Biochemist: The target is a Mor transcription activator domain-containing protein from Campylobacterales.

Target sequence: MSVVTNKDIFEEFTRRIREDGATDDELMEEYGGMPIYVPSWNLNGRNNLIIQDFKEGLNPKALKFKYNLSLGRIYEIIKDVREPGLF

Starting nanobody, numbered sequentially along the chain: QVQLVESGGGLVQAGGSLRLSCAASGNIGRIISRGWYRQTPGSQRELVATITRDDRNPAGNTNYVDSVKGRFTISGDNAKNTVYLQMSSLKPEDTAVYYCNLAILNYETRDFENYWGQGTQVTVSS

Predicted structure:
Amino acid sequence: MSVVTNKDIFEEFTRRIREDGATDDELMEEYGGMPIYVPSWNLNGRNNLIIQDFKEGLNPKALKFKYNLSLGRIYEIIKDVREPGLF
Amino acid sequence: QVQLVESGGGLVQAGGSLRLSCAASGNIGRIISRGWYRQTPGSQRELVATITRDDRNPAGNTNYVDSVKGRFTISGDNAKNTVYLQMSSLKPEDTAVYYCNLAILNYETRDFENYWGQGTQVTVSS
């Protein structure tokens, strides 16, 4: 008796679309009513790396290039560790 | 775990060339970014060149600090899990410790991991 994981289901669902060109009707027949868990990444971990790199001296432009994010997103992530400019 | 081994640094006269190599081994996972950074004593670490994953560009986005554009080229060899920095027209201000970096997404932990090499000294004499 094998155990099918949520990751296995998600990977097959996406393969059906990208490789087989499955139609909406085909997907609804095969998966209708099935909850599909989409695996998530630990974005807190990414943000911690960005903060660590900033503390080691990488400026926001370097962080934007390294992580392929917008400058606005970089500034949001590092806001609590930036040098305080005002009261 | 990932290990990085840098090589190719050394002493060279101004105008000369060097090729830095960084070989990665271990469970590399999904590469987010790979590249070269440099640092002089008393200064902060500076990005030199990167190749960063972009879903809309399978080759990745290549970026350079302005001071090395046209002189340095970053490239990769996926078969050897190695990233290179070809440095040409070297100047005394390029003197620094050069670090390779690999930022990955570990598929087993679903976590982002950042790996730095130990650094290789590049010295450009005038």
């Amino acid at each position: 008796m094998s155990v099918v994981t949520n990751k296995d289901i998600f990977e097959e669902f996406t393969r059906r679309i990208r490789e087989d060109g499955a139609t909406d009707d085909e997907l609804m027949e095969e998966y209708g009513g099935m909850p599909i868990y989409v695996p998530s990444w630990n974005l807190n971990g990414r943000n911690n790396l960005i903060i660590q790199d900033f503390k080691e001296g990488l400026n926001p432009k370097a962080l934007k290039f390294k992580y392929n994010l917008s400058l606005g997103r970089i500034y949001e992530i590092i806001k609590d560790v930036r040098e305080p400019g005002l009261f | 775990q990932v290990q990085l081994v840098e090589s190719g640094g050394g002493l060279v006269q101004a105008g000369g060339s060097l090729r830095l190599s960084c070989a990665a081994s271990g469970n590399i996972g999904r590469i987010i970014s790979r590249g070269w950074y440099r640092q002089t004593p008393g200064s902060q670490r500076e990005l030199v060149a990167t190749i960063t994953r972009d879903d809309r560009n399978p080759a990745g986005n290549t970026n350079y600090v302005d001071s090395v554009k046209g002189r340095f080229t970053i490239s990769g060899d996926n078969a050897k899990n190695t990233v290179y920095l070809q440095m040409s027209s070297l100047k005394p201000e390029d003197t620094a410790v050069y670090y390779c970096n690999l930022a990955i997404l570990n598929y087993e932990t679903r976590d982002f991991e950042n790996y730095w090499g130990q650094g290789t000294q590049v010295t450009v004499s005038s």

Structural biologist: All structures here are predicted, and every change in binding is a model's estimate rather than a measurement.

Biochemist: The first variant changes the nanobody's Leu105 to Gly and Asp111 to Asn, both in CDR3. What happens?

Structural biologist: Predicted affinity is higher, making this the running best. Gly105 gives up most of leucine's contact with the target's Trp41, but the binder's Arg30 now meets that ring, and its Arg110 hydrogen-bonds to the backbone of target Ser40. Asn111 keeps the hydrogen bond to target Asn42. Glycine may let the loop resettle, though neither mutation is isolated.

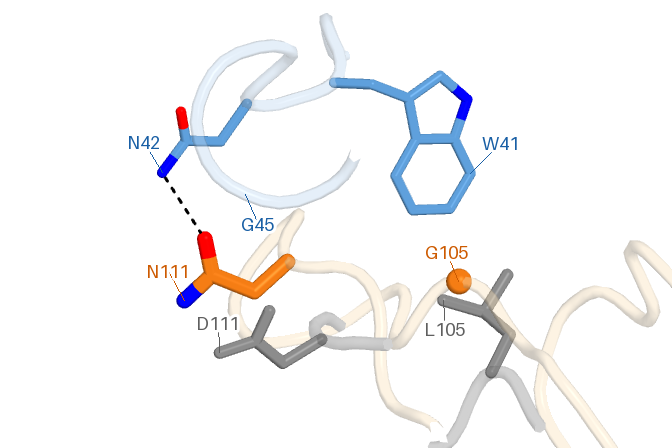
Leu105 to Gly and Asp111 to Asn near target Trp41 and Asn42, with old side chains gray, new ones orange and target residues blue. Throughout, dashed lines are the polar contacts of just the one model drawn; the description keeps to bonds found in a majority of the models.

Biochemist: What about Ser33 to Asp in CDR1, with Arg110 to His?

Structural biologist: It scores far below the running best. Ser33 hydrogen-bonds to the backbone of target Lys66, and Arg110 to those of Ser40 and Asn42. The variant has no reliable placement on the target, so I can't say which change is responsible.

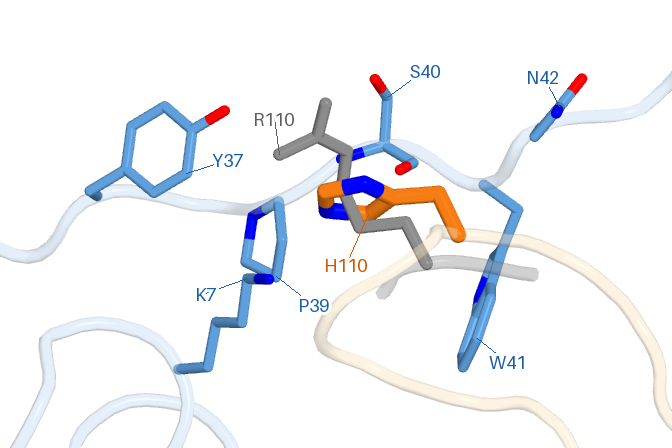
Arg110 to His, overlaid on the earlier design's pose, near target Pro39, Ser40, Trp41 and Asn42.

Biochemist: And Phe112 to Glu, in CDR3?

Structural biologist: That is predicted to destabilize the complex greatly. The phenylalanine lies against the target's Trp41 and Arg46, and with glutamate no convincing binding mode emerges. Despite the nearby arginine, this site seems to favor a broad nonpolar surface over a negative charge.

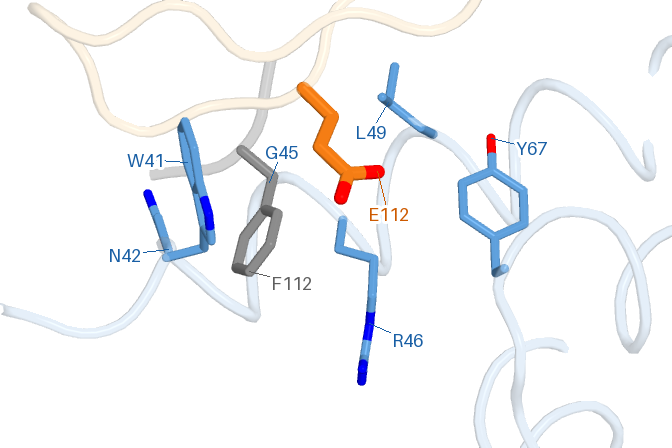
Phe112 to Glu, with target Trp41, Arg46, Leu49 and Tyr67.

Biochemist: How does Ser33 to Glu fare?

Structural biologist: Predicted affinity is much lower, and the model can't settle on a pose. Serine's small hydroxyl fits against the backbone of target Lys66. Glutamate is longer and can't normally donate a hydrogen bond, which may outweigh any attraction to the lysine.

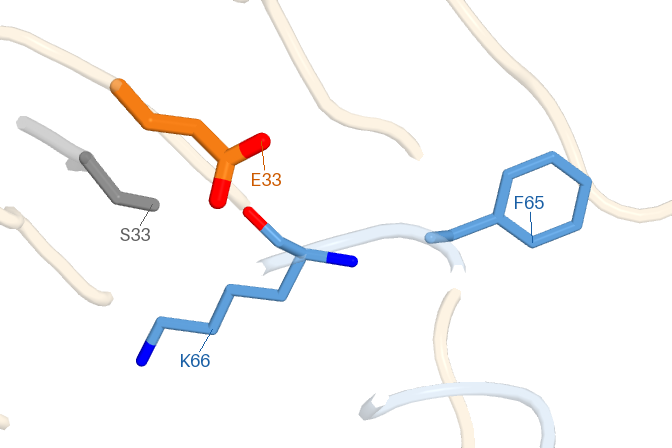
Ser33 to Glu beside target Phe65 and Lys66.

Biochemist: Take Ser33 to Pro together with Phe112 to Ser.

Structural biologist: The pair scores far below the running best, with no trustworthy pose. Proline lacks the hydroxyl that reaches target Lys66, and serine lacks the ring that meets Trp41 and Arg46. Either loss could be enough.

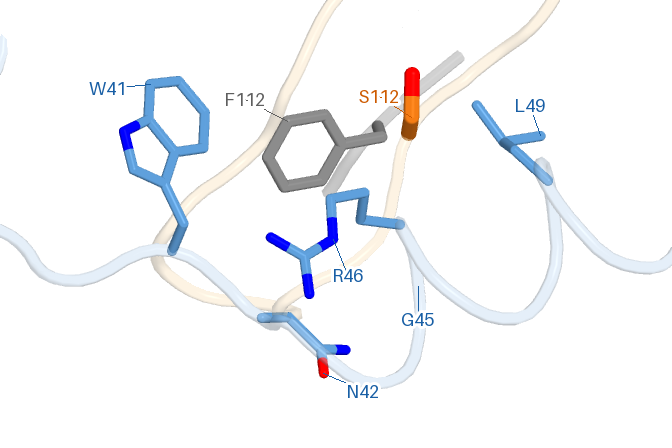
Phe112 to Ser, overlaid on the earlier design's pose, near target Trp41, Arg46 and Leu49.

Biochemist: What comes of Asp54 to Glu in CDR2, plus Phe112 to Trp?

Structural biologist: Predicted affinity is about the same, so neither is kept. Either acid at 54 only grazes target Asn68. Trp112 keeps the contact with Arg46 and trades Trp41 for Gly45, Leu49 and Tyr67. The site apparently accepts another aromatic ring.

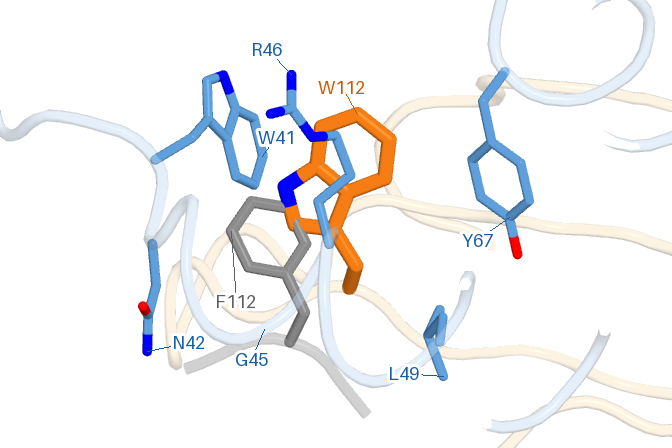
Phe112 to Trp among target Trp41, Gly45, Arg46, Leu49 and Tyr67.

Biochemist: And Thr52 to Ala in CDR2, with Arg110 to Gln?

Structural biologist: It scores level with the running best, which stays. Ala52 loses threonine's hydrogen bonds to the backbone of target Phe65 and Lys66. Gln110 lies along Pro39, Ser40 and Trp41 and retains the backbone-to-backbone bond with Asn42. Neither the hydroxyl nor the positive charge looks essential, though the effects could offset each other.

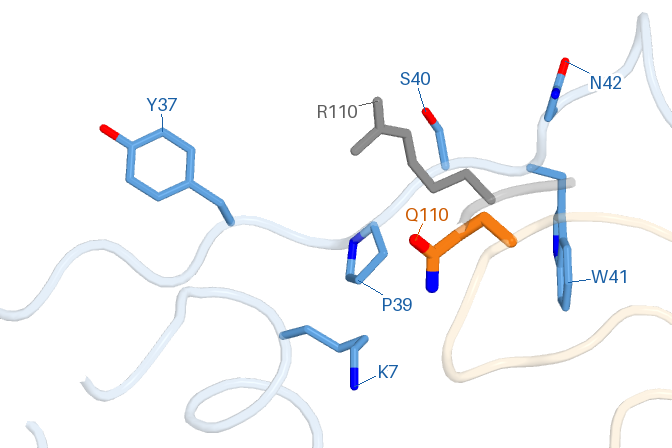
Arg110 to Gln alongside target Pro39, Ser40, Trp41 and Asn42.

Biochemist: What about Glu108 to Arg in CDR3, with Asn111 back to Asp?

Structural biologist: This is predicted to stabilize the complex and becomes the running best. Position 108 loses a backbone hydrogen bond to target Lys7, and the arginine only brushes Lys7 and Glu11. Asp111 keeps its bond to Asn42 and rests more fully against it. The binder's Phe112 also gains contact with Asn42, and its Arg110 with Pro39. The loop may sit more snugly, but I can't credit either mutation alone.

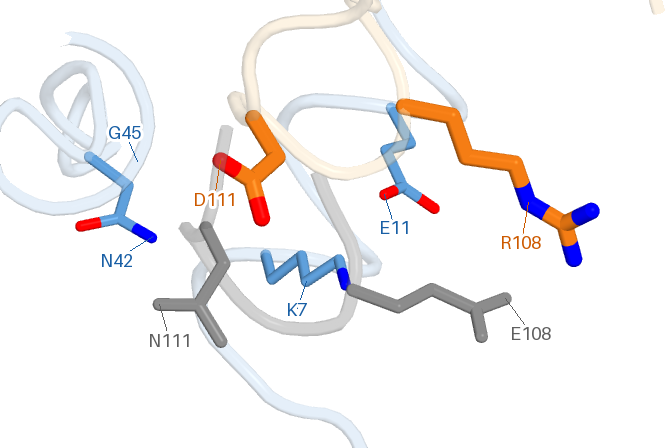
Glu108 to Arg and Asn111 to Asp, with target Lys7, Glu11 and Asn42.

Biochemist: Now Asn101 to Glu and Glu113 to Arg, both in CDR3.

Structural biologist: Predicted affinity is far lower. Glu101 turns asparagine's hydrogen bond with target Lys66 into a salt bridge, but it also lies close to the negatively charged Asp53. The binder's Ser33 loses its bond to the Lys66 backbone. Position 113 hardly reaches Leu49 either way, so repulsion at 101 is a plausible, unproven cause.

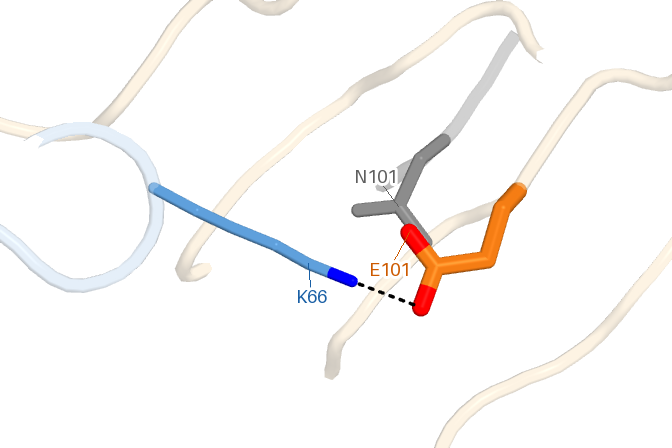
Asn101 to Glu beside target Lys66.

Biochemist: And Asn101 to Lys, with Thr50 to Ile in CDR2?

Structural biologist: That scores far below the running best, and its placement is uncertain. Thr50 makes only glancing contact with target Phe65. Lysine at 101 would put a positive charge beside Lys66, asparagine's hydrogen-bond partner. A neutral residue may suit this mixed-charge patch best, though Ile50 could also be at fault.

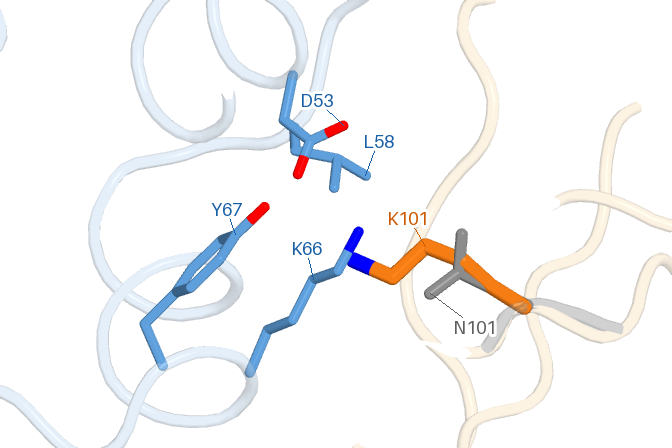
Asn101 to Lys, overlaid on the earlier design's pose, near target Asp53 and Lys66.

Biochemist: What does Tyr107 to Glu do in CDR3?

Structural biologist: Predicted affinity is lower. Both side chains touch the target's Trp41, and the binder's Arg108 and Thr109 even gain contacts with Glu11 and Lys7, respectively. The contacts alone don't explain the drop, but an aromatic ring is probably a better partner for tryptophan than a carboxylate.

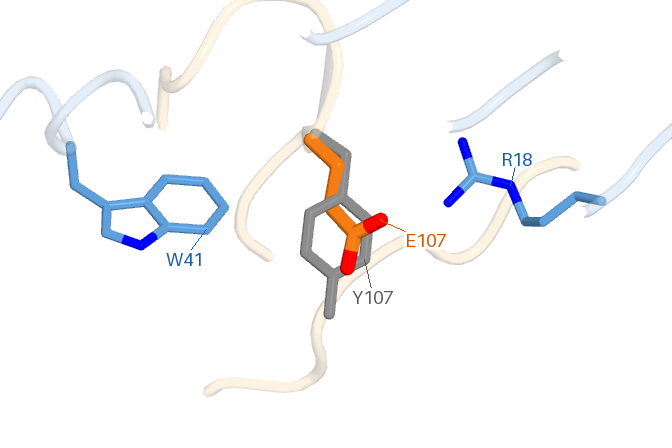
Tyr107 to Glu, with target Arg18 and Trp41.

Biochemist: How about Ser33 to Gln, with Asn114 to Tyr in CDR3?

Structural biologist: They are predicted to destabilize the complex severely, leaving no dependable pose. Asn114 rests against target Leu49 and hydrogen-bonds to Asp53 and Lys66, while Ser33 holds the Lys66 backbone. Both replacements are bulkier, so crowding is possible at either position.

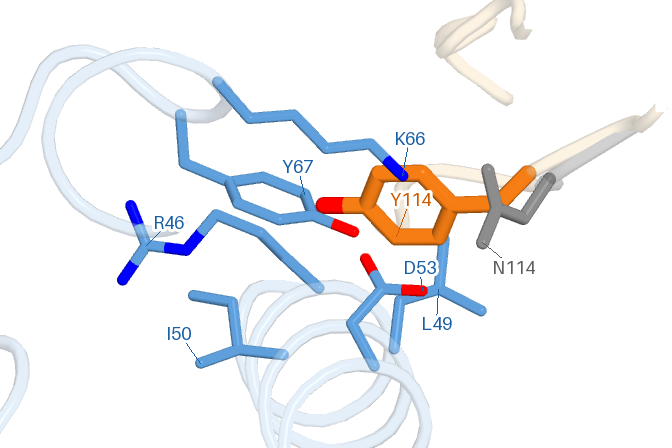
Asn114 to Tyr, overlaid on the earlier design's pose, near target Leu49, Asp53 and Lys66.

Biochemist: And Ile32 to Leu, in CDR1?

Structural biologist: Predicted affinity is essentially unchanged, and the mutation isn't kept. Neither residue makes lasting contact with the target. The binder's Phe112 slips away from target Leu43 at no evident cost.

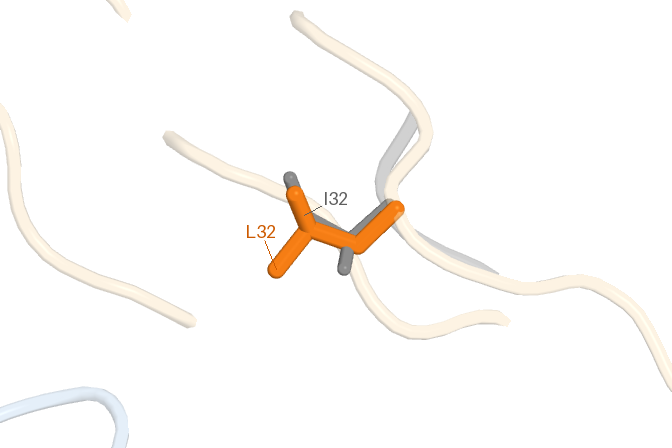
Ile32 to Leu, with no target residue close enough to draw.

Biochemist: What happens with Thr52 to Leu?

Structural biologist: It scores far below the running best. Leucine touches target Asn68 but loses threonine's bonds to the backbone of Phe65 and Lys66. The binder's Arg53 and Asn61 also lose their hydrogen bonds to Asn68. Since alanine is tolerated in its paired variant, leucine's bulk may be disturbing its neighbors.

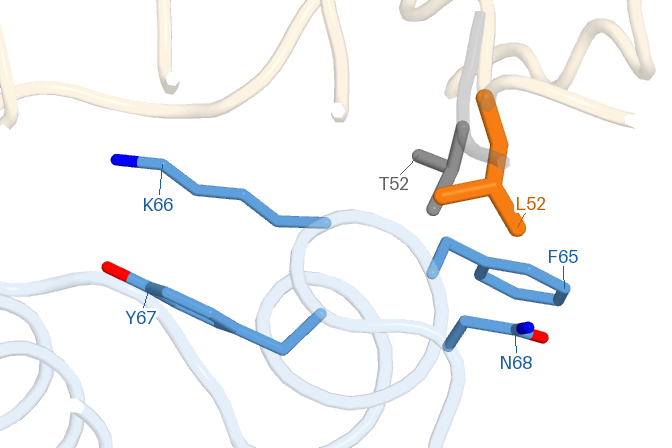
Thr52 to Leu near target Phe65, Lys66, Tyr67 and Asn68.

Biochemist: And Phe112 to Ile?

Structural biologist: Predicted affinity is lower. Isoleucine still meets the target's Arg46 and Leu49, but no longer Trp41, Asn42, Leu43 or Gly45. Being hydrophobic seems insufficient without the reach of a ring like phenylalanine's or tryptophan's.

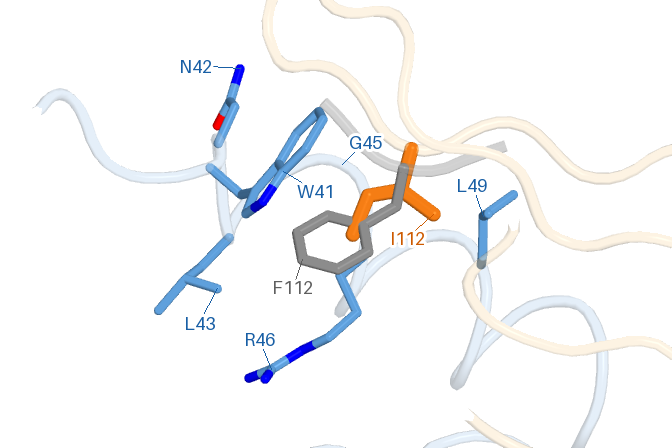
Phe112 to Ile among target Trp41, Asn42, Leu43, Gly45, Arg46 and Leu49.

Biochemist: What about Ala103 to Leu, in CDR3?

Structural biologist: It scores above the running best and takes its place. Alanine scarcely reaches target Lys66, whereas leucine nestles against both Lys66 and Tyr67. The binder's Thr52 lets go of those residues, but filling the space beside the lysine's aliphatic stem and the tyrosine ring appears to more than compensate.

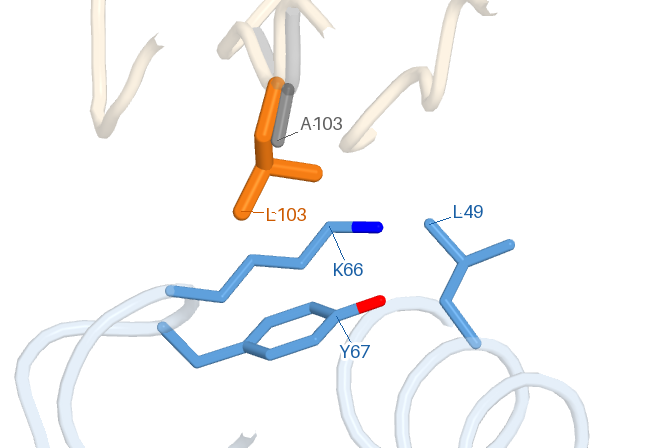
Ala103 to Leu near target Leu49, Lys66 and Tyr67.

Biochemist: On that background, how do Thr52 to Leu and Arg108 to Ser fare?

Structural biologist: Predicted affinity hardly moves, so the running best stays. Leu52 again touches target Asn68, and the bond to the Phe65 backbone goes, as does the one from binder Arg53 to Asn68. Ser108 makes a backbone hydrogen bond to target Lys7, and the binder's Trp116 gains contact with Leu58. Perhaps Leu103 leaves less depending on position 52, or Ser108 offsets a loss.

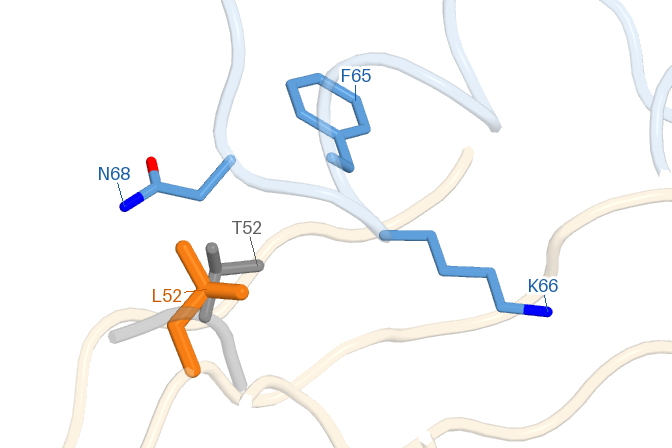
Thr52 to Leu with target Phe65, Lys66 and Asn68.

Biochemist: And Asp111 to Asn by itself?

Structural biologist: It scores about even with the running best and isn't kept. Both residues hydrogen-bond to target Asn42, so the charge seems unimportant. This hints that Gly105 and Arg108 drive the earlier paired gains, although the backgrounds differ.

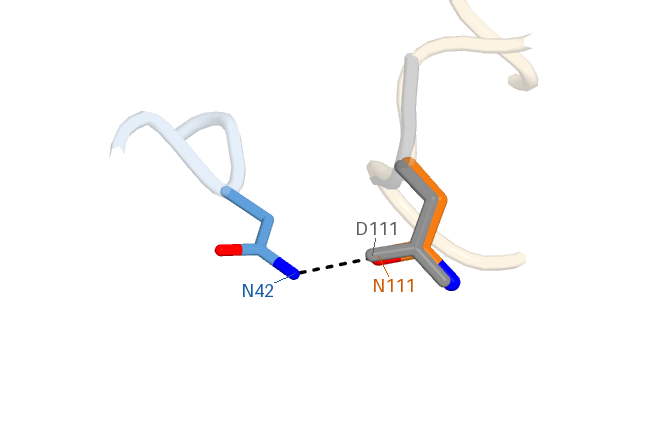
Asp111 to Asn beside target Asn42.

Biochemist: Which design is best overall?

Structural biologist: The one carrying Ala103 to Leu, Leu105 to Gly and Glu108 to Arg. Its predicted affinity is far higher than the starting nanobody's, with moderate confidence in the modelled interface.

Final sequence: QVQLVESGGGLVQAGGSLRLSCAASGNIGRIISRGWYRQTPGSQRELVATITRDDRNPAGNTNYVDSVKGRFTISGDNAKNTVYLQMSSLKPEDTAVYYCNLLIGNYRTRDFENYWGQGTQVTVSS

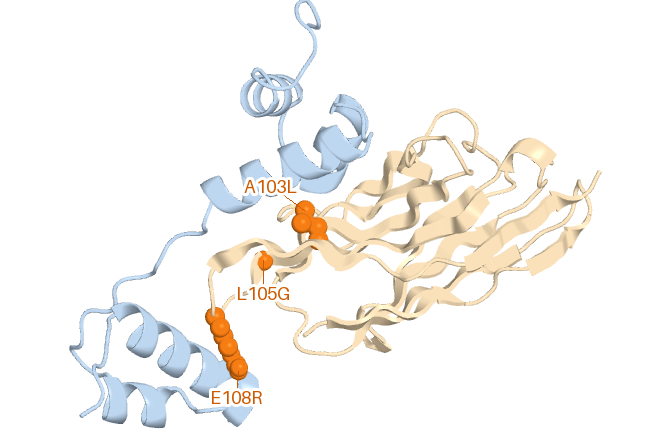
The whole final complex, with the target pale blue, the binder pale orange and side chains that differ from the start as orange spheres.

Biochemist: So what does this target want from a binder?

Structural biologist: Around the target's Lys66, the predictions favor small, neutral hydrogen-bonding side chains, as in the binder's Ser33, Asn101 and Asn114, with Leu103 lying against Lys66 and Tyr67. The evidence for the two asparagines comes only from paired mutations. The nanobody framework adds contact through Tyr37 against target Leu58, and Leu47 and Asn63 against Phe65.

Around the target's Trp41 and Arg46, they favor aromatic residues at binder positions 107 and 112, in a loop carrying Gly105 and Arg108. Position 110 supplies a backbone bond to target Asn42, and either Asp or Asn serves at 111.

The predictions argue against acids at 33, 107 and 112, a smaller side chain at 112, and probably either charge at 101. Bulk at 52 is risky, with a cost that seems to depend on the rest of the design.